Interviewer: Two chains to start. The target is an ArsR family transcriptional regulator from an unclassified Brevundimonas, possibly only one domain of it: MDQDAAITAFGALATPSRVDILRLLATQAPPEGLKSGEIARRLNVQQNTLSTQLMMLSHARLVLHRREGRSIFYRLDRENLRALADFILVDCGGGSVEAKRRRAA
The binder is a 90-residue minibinder, and this is the first template: SEEARELRRASRALLRKVRRAVREAERRADRAGSAEELERILEEMSKVEAMLFIVYYAFREELENAEEFERVLRRIDRFQERLERRIAER

Modelled complex:
């Protein structure tokens, strides 16, 4: 995870509405994710507003989407979330998974 | 394992920083005289929540202190609800 990617991800999460989307996907979504209409219904937001938010989150690599027939399902990008979490933990002055990897080299 | 020890140390450091930030934000909210101040505090808590959220859900299965993360996330959520109500009441 480079610094520019981390800045993009934090920018994408800097509003309460986008955090609410990620919380919903993390806590209530099945493994295949949720359709955008279902997300809009559960969060009580307009679909065109939600579509913009999901696009921003996808561009920041916080969510993934998958077309299945005529439906698009959204789910967390768990790999990128883990890389971002490593970055946060290093920045907070704690121990580092990256430091372990460097030492092993 | 060394990864587990590093995760434990780093997660504890993050929780300390977040708890401090939340306490400071709560004190600022008590002193706030305008909806604009409350909105700024709400935005700051969204950023703090996002950081804690990312670490919690990325490492949920590996965190020995996952319940502490959950408690702080609930504290932030309740605080944000209070701020939103105060802003809406203006």
């Amino acid at each position: 995870m480079d610094q520019d990617a981390a800045i993009t991800a934090f920018g994408a999460l800097a509003t309460p509405s986008r955090v609410d989307i990620l919380r919903l996907l993390a806590t209530q979504a099945p493994p295949e994710g949720l359709k955008s209409g279902e997300i809009a219904r559960r969060l009580n937001v307009q679909q065109n507003t939600l579509s913009t938010q999901l696009m921003m989150l996808s561009h920041a690599r916080l969510v993934l989407h998958r077309r299945e027939g005529r439906s698009i399902f959204y789910r967390l990008d768990r790999e990128n979330l883990r890389a971002l979490a490593d970055f946060i933990l290093v920045d907070c002055g704690g121990g580092s998974v990256e430091a372990k990897r460097r030492r092993a080299a | 394992s060394e990864e587990a020890r590093e995760l434990r140390r780093a997660s504890r450091a993050l929780l300390r920083k977040v708890r401090r930030a939340v306490r400071e934000a709560e004190r600022r909210a008590d002193r706030a005289g305008s909806a604009e101040e409350l909105e700024r505090i709400l935005e700051e808590m969204s950023k703090v929540e996002a950081m804690l959220f990312i670490v919690y859900y990325a490492f949920r299965e590996e965190l020995e202190n996952a319940e502490e993360f959950e408690r702080v996330l609930r504290r932030i959520d309740r605080f944000q609800e209070r701020l939103e109500r105060r802003i809406a009441e203006r």

Interviewer: Where does the binder sit?

Designer: On a helical surface of the target. One greasy patch is F10, L13, A14, V19 and L22; another is L81, L84, A85, I88 and L89. Charged R23, R82 and D86 lie among them. The binder's helix 2 supplies much of the contact: A50 packs on L13, I54 reaches both patches, and Y57 covers A26 and T27. Helix 1 adds A10 and L14 against L89. Every structure and every outcome we discuss is a model's prediction, not a laboratory measurement.

Interviewer: Binder F59, in the loop after helix 2, packs on target R82, A85 and L89. If you tried F59W in the binder, what outcome for binding would you anticipate?

Designer: Essentially no change in predicted binding, so the template keeps F59. W59 still packs on R82 but loses A85 and L89, and Y57 lets go of T27. Perhaps keeping an aromatic ring against R82 is enough to offset that.

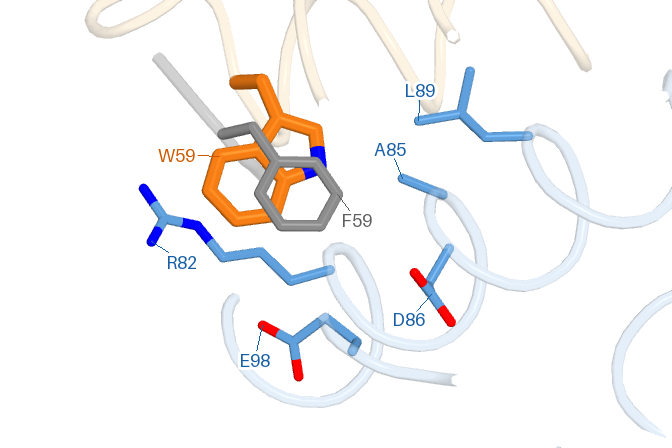
F59W, with the old side chain in gray, the new one in orange and target residues R82, A85, D86, L89 and E98 in blue. Only one of the repeated predictions is pictured each time, with dashes for its possible hydrogen bonds; the description keeps to bonds found in a majority of the models.

Interviewer: Next, E3N + I54V. E3, near the start of helix 1, only grazes target V97; I54, mid helix 2, packs on F10, L13, L84, A85 and I88. Tell me if E3N + I54V compromises binding.

Designer: No, predicted binding is intact, though neither edit is carried forward. V54 gives up F10 and L13 but gains L81 and holds L84, A85 and I88. Valine is smaller yet still greasy, which probably suits this patch. N3 makes only a slight contact with R101.

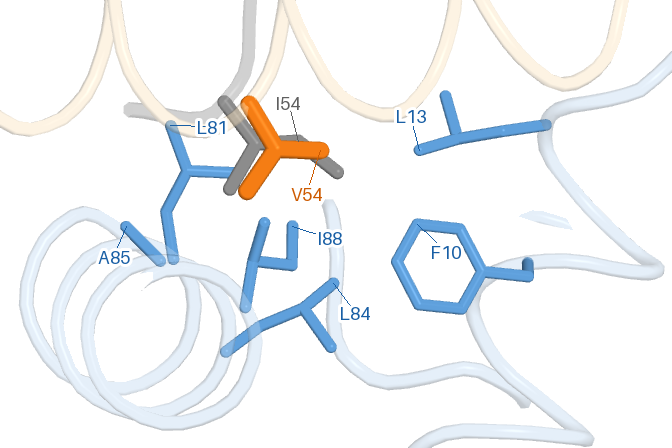
I54V beside target residues F10, L13, L81, L84, A85 and I88.

Interviewer: F53, also in helix 2, packs on target L22 and R23. If we make F53W, do we lose affinity?

Designer: No, predicted affinity is kept, and the template stays put. W53 swaps L22 for V19 and holds R23, while the side chain of E3 gains an H-bond to the backbone of R101. One large aromatic seems to stand in for another here.

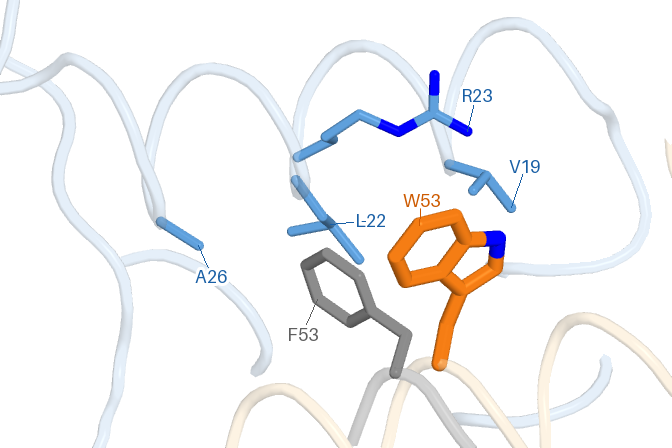
F53W beside target residues V19, L22, R23 and A26.

Interviewer: Now E6D + F59D. E6, in helix 1, packs on target G95, and F59 on R82, A85 and L89. Comment on whether E6D + F59D favours or disfavours binding to the target.

Designer: It disfavours predicted binding, so both edits are dropped. D59 loses the ring's packing and puts a negative charge near the target's D86, though it also forms a salt bridge with R101. L14 loses L89 and A58 loses R82. Repulsion from D86 is a likely part of the cost, but the two edits can't be separated.

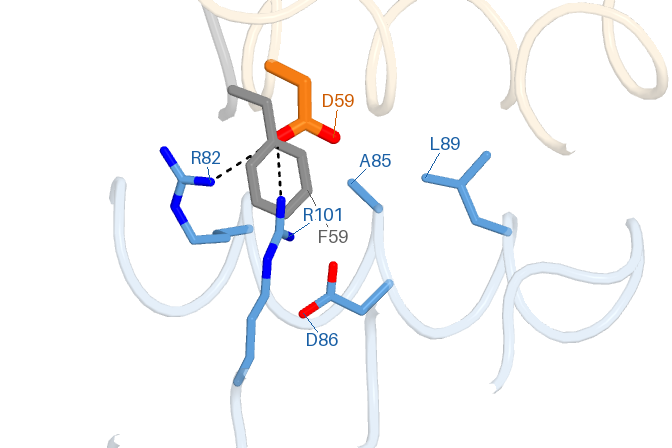
F59D beside target residues R82, A85, D86, L89 and R101.

Interviewer: E49A + F53D is another pair in helix 2. E49 has a salt bridge with target R23; F53 packs on L22 and R23. Would the E49A + F53D mutant bind the target better or worse than the template?

Designer: Neither; about the same, by prediction, and the template is unchanged. A49 has no steady target contact and D53 just brushes V19. The contacts don't explain why losing so much costs so little.

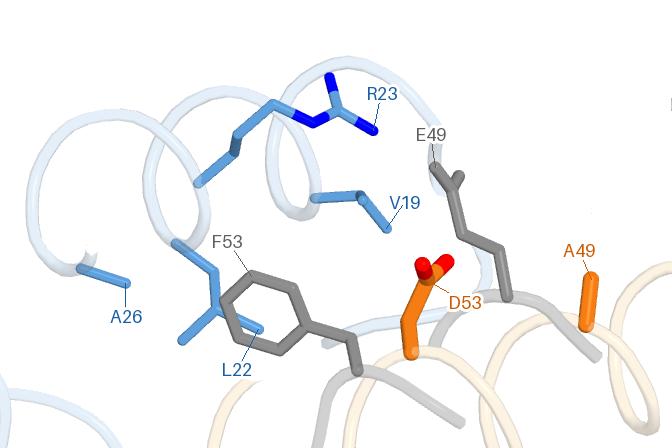
E49A and F53D beside target residues V19, L22, R23 and A26.

Interviewer: Back to E3 and its light touch on target V97. Tag the E3G mutant with one of: better, worse, tie.

Designer: Tie, as predicted, and E3 stays. G3 makes only faint contacts with V97, K100 and R101. Elsewhere, E6 packs on V97 and E62 gains a salt bridge with R101. The original side chain was probably contributing little.

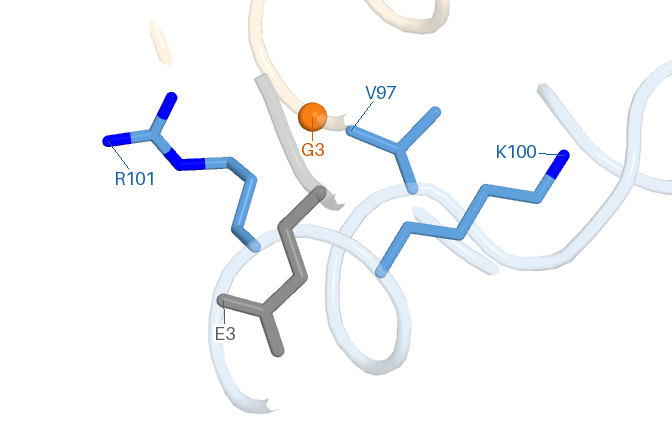
E3G beside target residues V97, K100 and R101.

Interviewer: S11, in helix 1, lightly touches target L89, and F59 packs on R82, A85 and L89. If you tried S11L + F59Y in the binder, what outcome for binding would you anticipate?

Designer: Essentially no change is expected, and neither edit is kept. L11 now packs on L89. Y59 keeps all three of the phenylalanine's contacts and adds an H-bond to D86. E6 loses G95. The contacts look richer, and they don't show why that brings no gain.

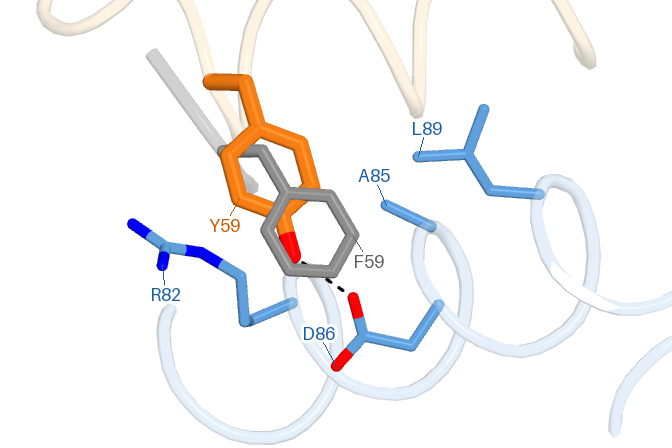
F59Y beside target residues R82, A85, D86 and L89.

Interviewer: A10, in helix 1, packs on target L89, while E43, early in helix 2, has no steady target contact. Tell me if A10L + E43F compromises binding.

Designer: No, the model leaves binding intact, and the template stands. L10 adds G93 and G95 to L89, but E6 loses G95. F43 touches nothing steadily, and binder D77 gains a salt bridge with R23. Leucine's extra bulk may simply replace contact that E6 was making.

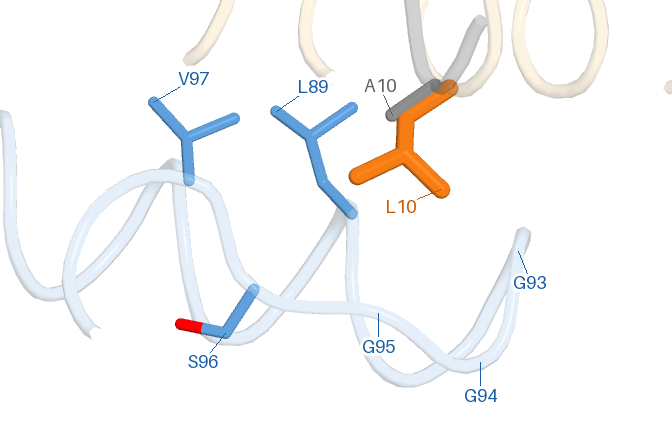
A10L beside target residues L89, G93, G94, G95, S96 and V97.

Interviewer: E84 is in helix 3, with no steady target contact. If we make E84Q, do we lose affinity?

Designer: No, affinity is predicted to hold, and E84 remains. Q84 has no steady contact either, which fits a position away from the interface. The model also shows S46 packing on A14 and Y57 making an H-bond to R23, without any overall gain.

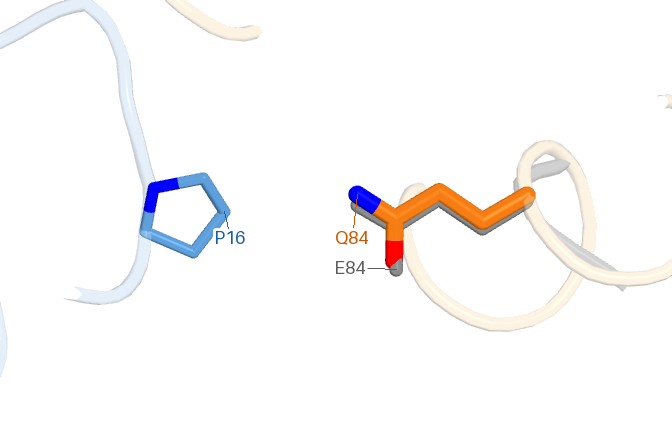
E84Q, with the old binder laid onto the new pose, near target residue P16.

Interviewer: E62, in the loop after helix 2, forms a salt bridge with target R82. Comment on whether E62L favours or disfavours binding to the target.

Designer: It disfavours binding in the prediction, so E62 stays. L62 has no steady target contact, and E6 also loses G95. Leucine has no charge to offer R82, so the lost salt bridge is the likely reason.

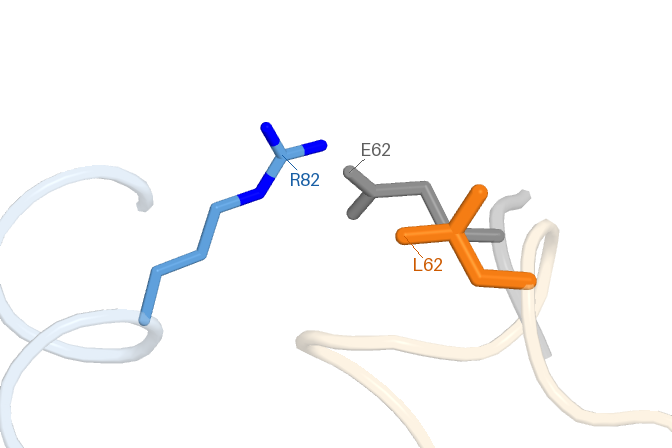
E62L beside target residue R82.

Interviewer: F53 again, packing on target L22 and R23. Would the F53N mutant bind the target better or worse than the template?

Designer: Better, and by a large predicted margin. F53N is carried forward and becomes the template. N53 itself only skims V19 and L22, but Y57 now packs on L22 and makes an H-bond to R23, and S46 packs on A14. A smaller, uncharged polar residue may leave Y57 room to work. The H-bond and the S46 contact also appeared with E84Q, without a gain, so they can't be the whole story.

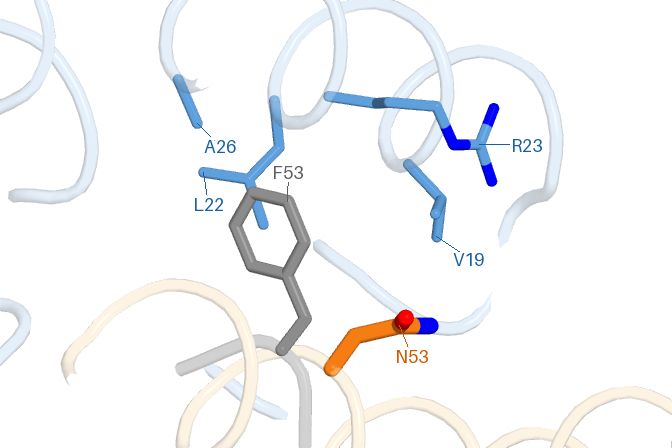
F53N beside target residues V19, L22, R23 and A26.

Interviewer: From that template, A10V + N53W. A10 packs on target L89; N53 lightly touches V19 and L22. Tag the A10V + N53W mutant with one of: better, worse, tie.

Designer: Worse, and far worse by prediction; the template keeps A10 and N53. V10 gains G93 and G95, and W53 packs on V19 and R23, but Y57 loses L22. The bulky ring at 53 may be crowding Y57, though A10V could share the blame.

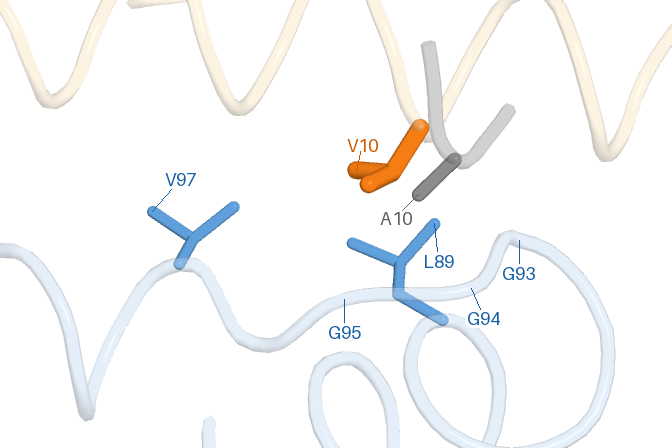
A10V beside target residues L89, G93, G94, G95 and V97.

Interviewer: M51, in helix 2, packs on target F10 and I88. F59 now packs on R82, A85, L89, V97 and E98. If you tried M51K + F59Y in the binder, what outcome for binding would you anticipate?

Designer: An improvement, a plain one in the prediction, so both edits join the template. K51 keeps F10 and I88. Y59 keeps R82, A85 and L89 and gains H-bonds to D86 and R101, while L7 loses V97 and E62 loses a salt bridge with R101. Tyrosine's added polarity probably suits those charged neighbours, but the gain belongs to the pair.

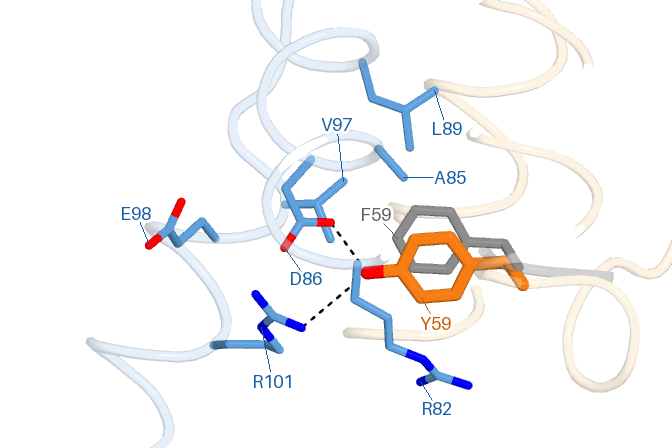
F59Y beside target residues R82, A85, D86, L89, V97, E98 and R101.

Interviewer: A10 still packs on target L89. Tell me if A10Q compromises binding.

Designer: No, predicted binding is intact, and A10 stays. Q10 also packs on L89. The longer polar side chain keeps the old contact without adding another, which fits a tie.

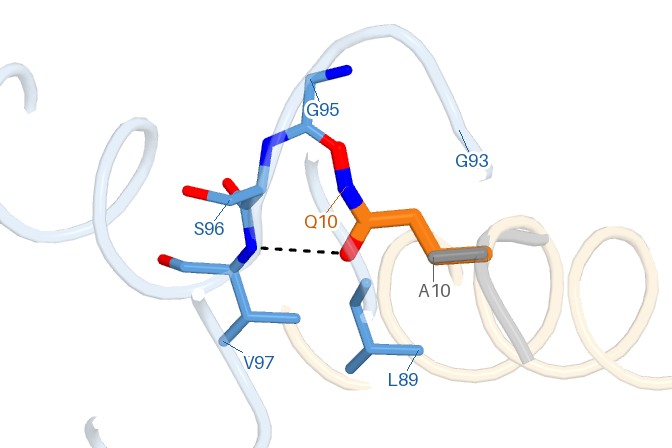
A10Q beside target residues L89, G93, G95, S96 and V97.

Interviewer: In this template E3 has no steady target contact. If we make E3L, do we lose affinity?

Designer: No, the modelled affinity is kept, and E3 stays. L3 packs on K100 and R101, E6 gains an H-bond to S96, and Y59 packs on V97 and R101. A greasy side chain beside two charged ones may gain little.

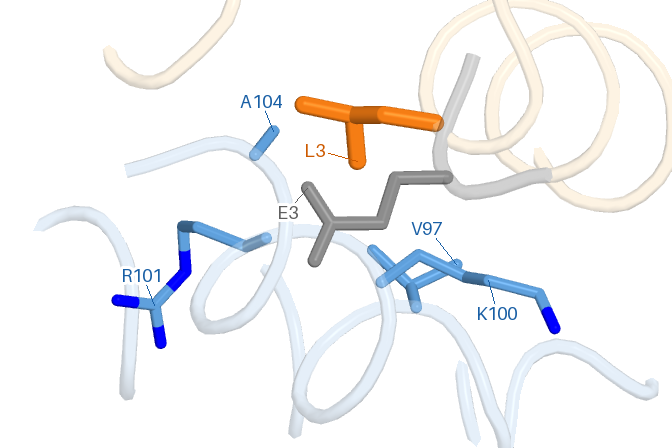
E3L beside target residues V97, K100, R101 and A104.

Interviewer: K47, in helix 2, has no steady target contact. Comment on whether K47V favours or disfavours binding to the target.

Designer: It favours predicted binding, plainly, and K47V is carried forward. V47 lightly touches F10 and A14. A greasy side chain probably suits that nonpolar spot better than a charged one, though such faint contact explains only part of the gain.

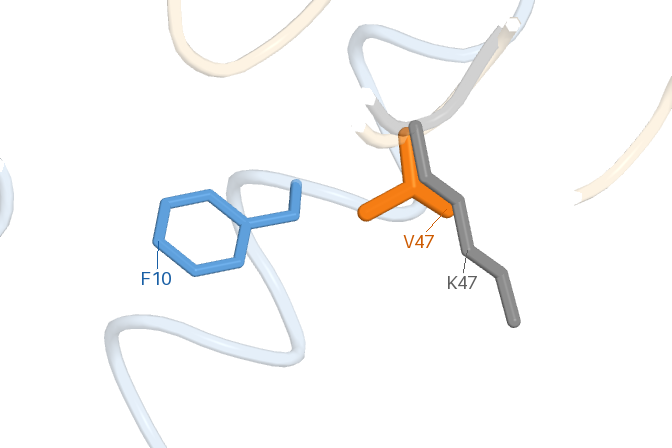
K47V beside target residue F10.

Interviewer: So which design is the overall best?

Designer: The one with K47V, M51K, F53N and F59Y together, predicted to be far better than the start: SEEARELRRASRALLRKVRRAVREAERRADRAGSAEELERILEEMSVVEAKLNIVYYAYREELENAEEFERVLRRIDRFQERLERRIAER

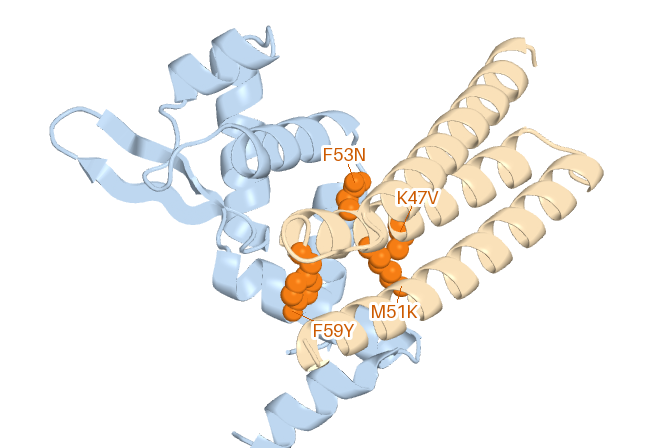
The whole final complex, target in pale blue and binder in pale orange, with the side chains that differ from the start as orange spheres.

Interviewer: What does this target want from a binder?

Designer: The predictions favor a greasy core on helix 2. Position 54 wants a branched aliphatic: isoleucine spans both patches, and valine, tried alongside E3N, held level. A50 and V55 fill in around it, with L14 on helix 1 covering I88 and L89. A small nonpolar residue at 47 is favored near F10 and A14.

At 53, choose asparagine over a large aromatic, so that Y57 can cover L22 and R23. Aspartate did not show the same benefit, but it was only tried with E49A.

At 59, keep an aromatic ring. Tyrosine looks best beside R82 and D86, though it gained only alongside M51K and tied alongside S11L. Avoid aspartate there, with the caution that it was tested with E6D. At 62, keep the negative charge for R82.

Positions 3 and 10 are forgiving, so they are poor places to look for large gains; valine at 10 remains unresolved, because it came with N53W. And more contacts alone don't guarantee a better prediction: several mutants gained them and only tied.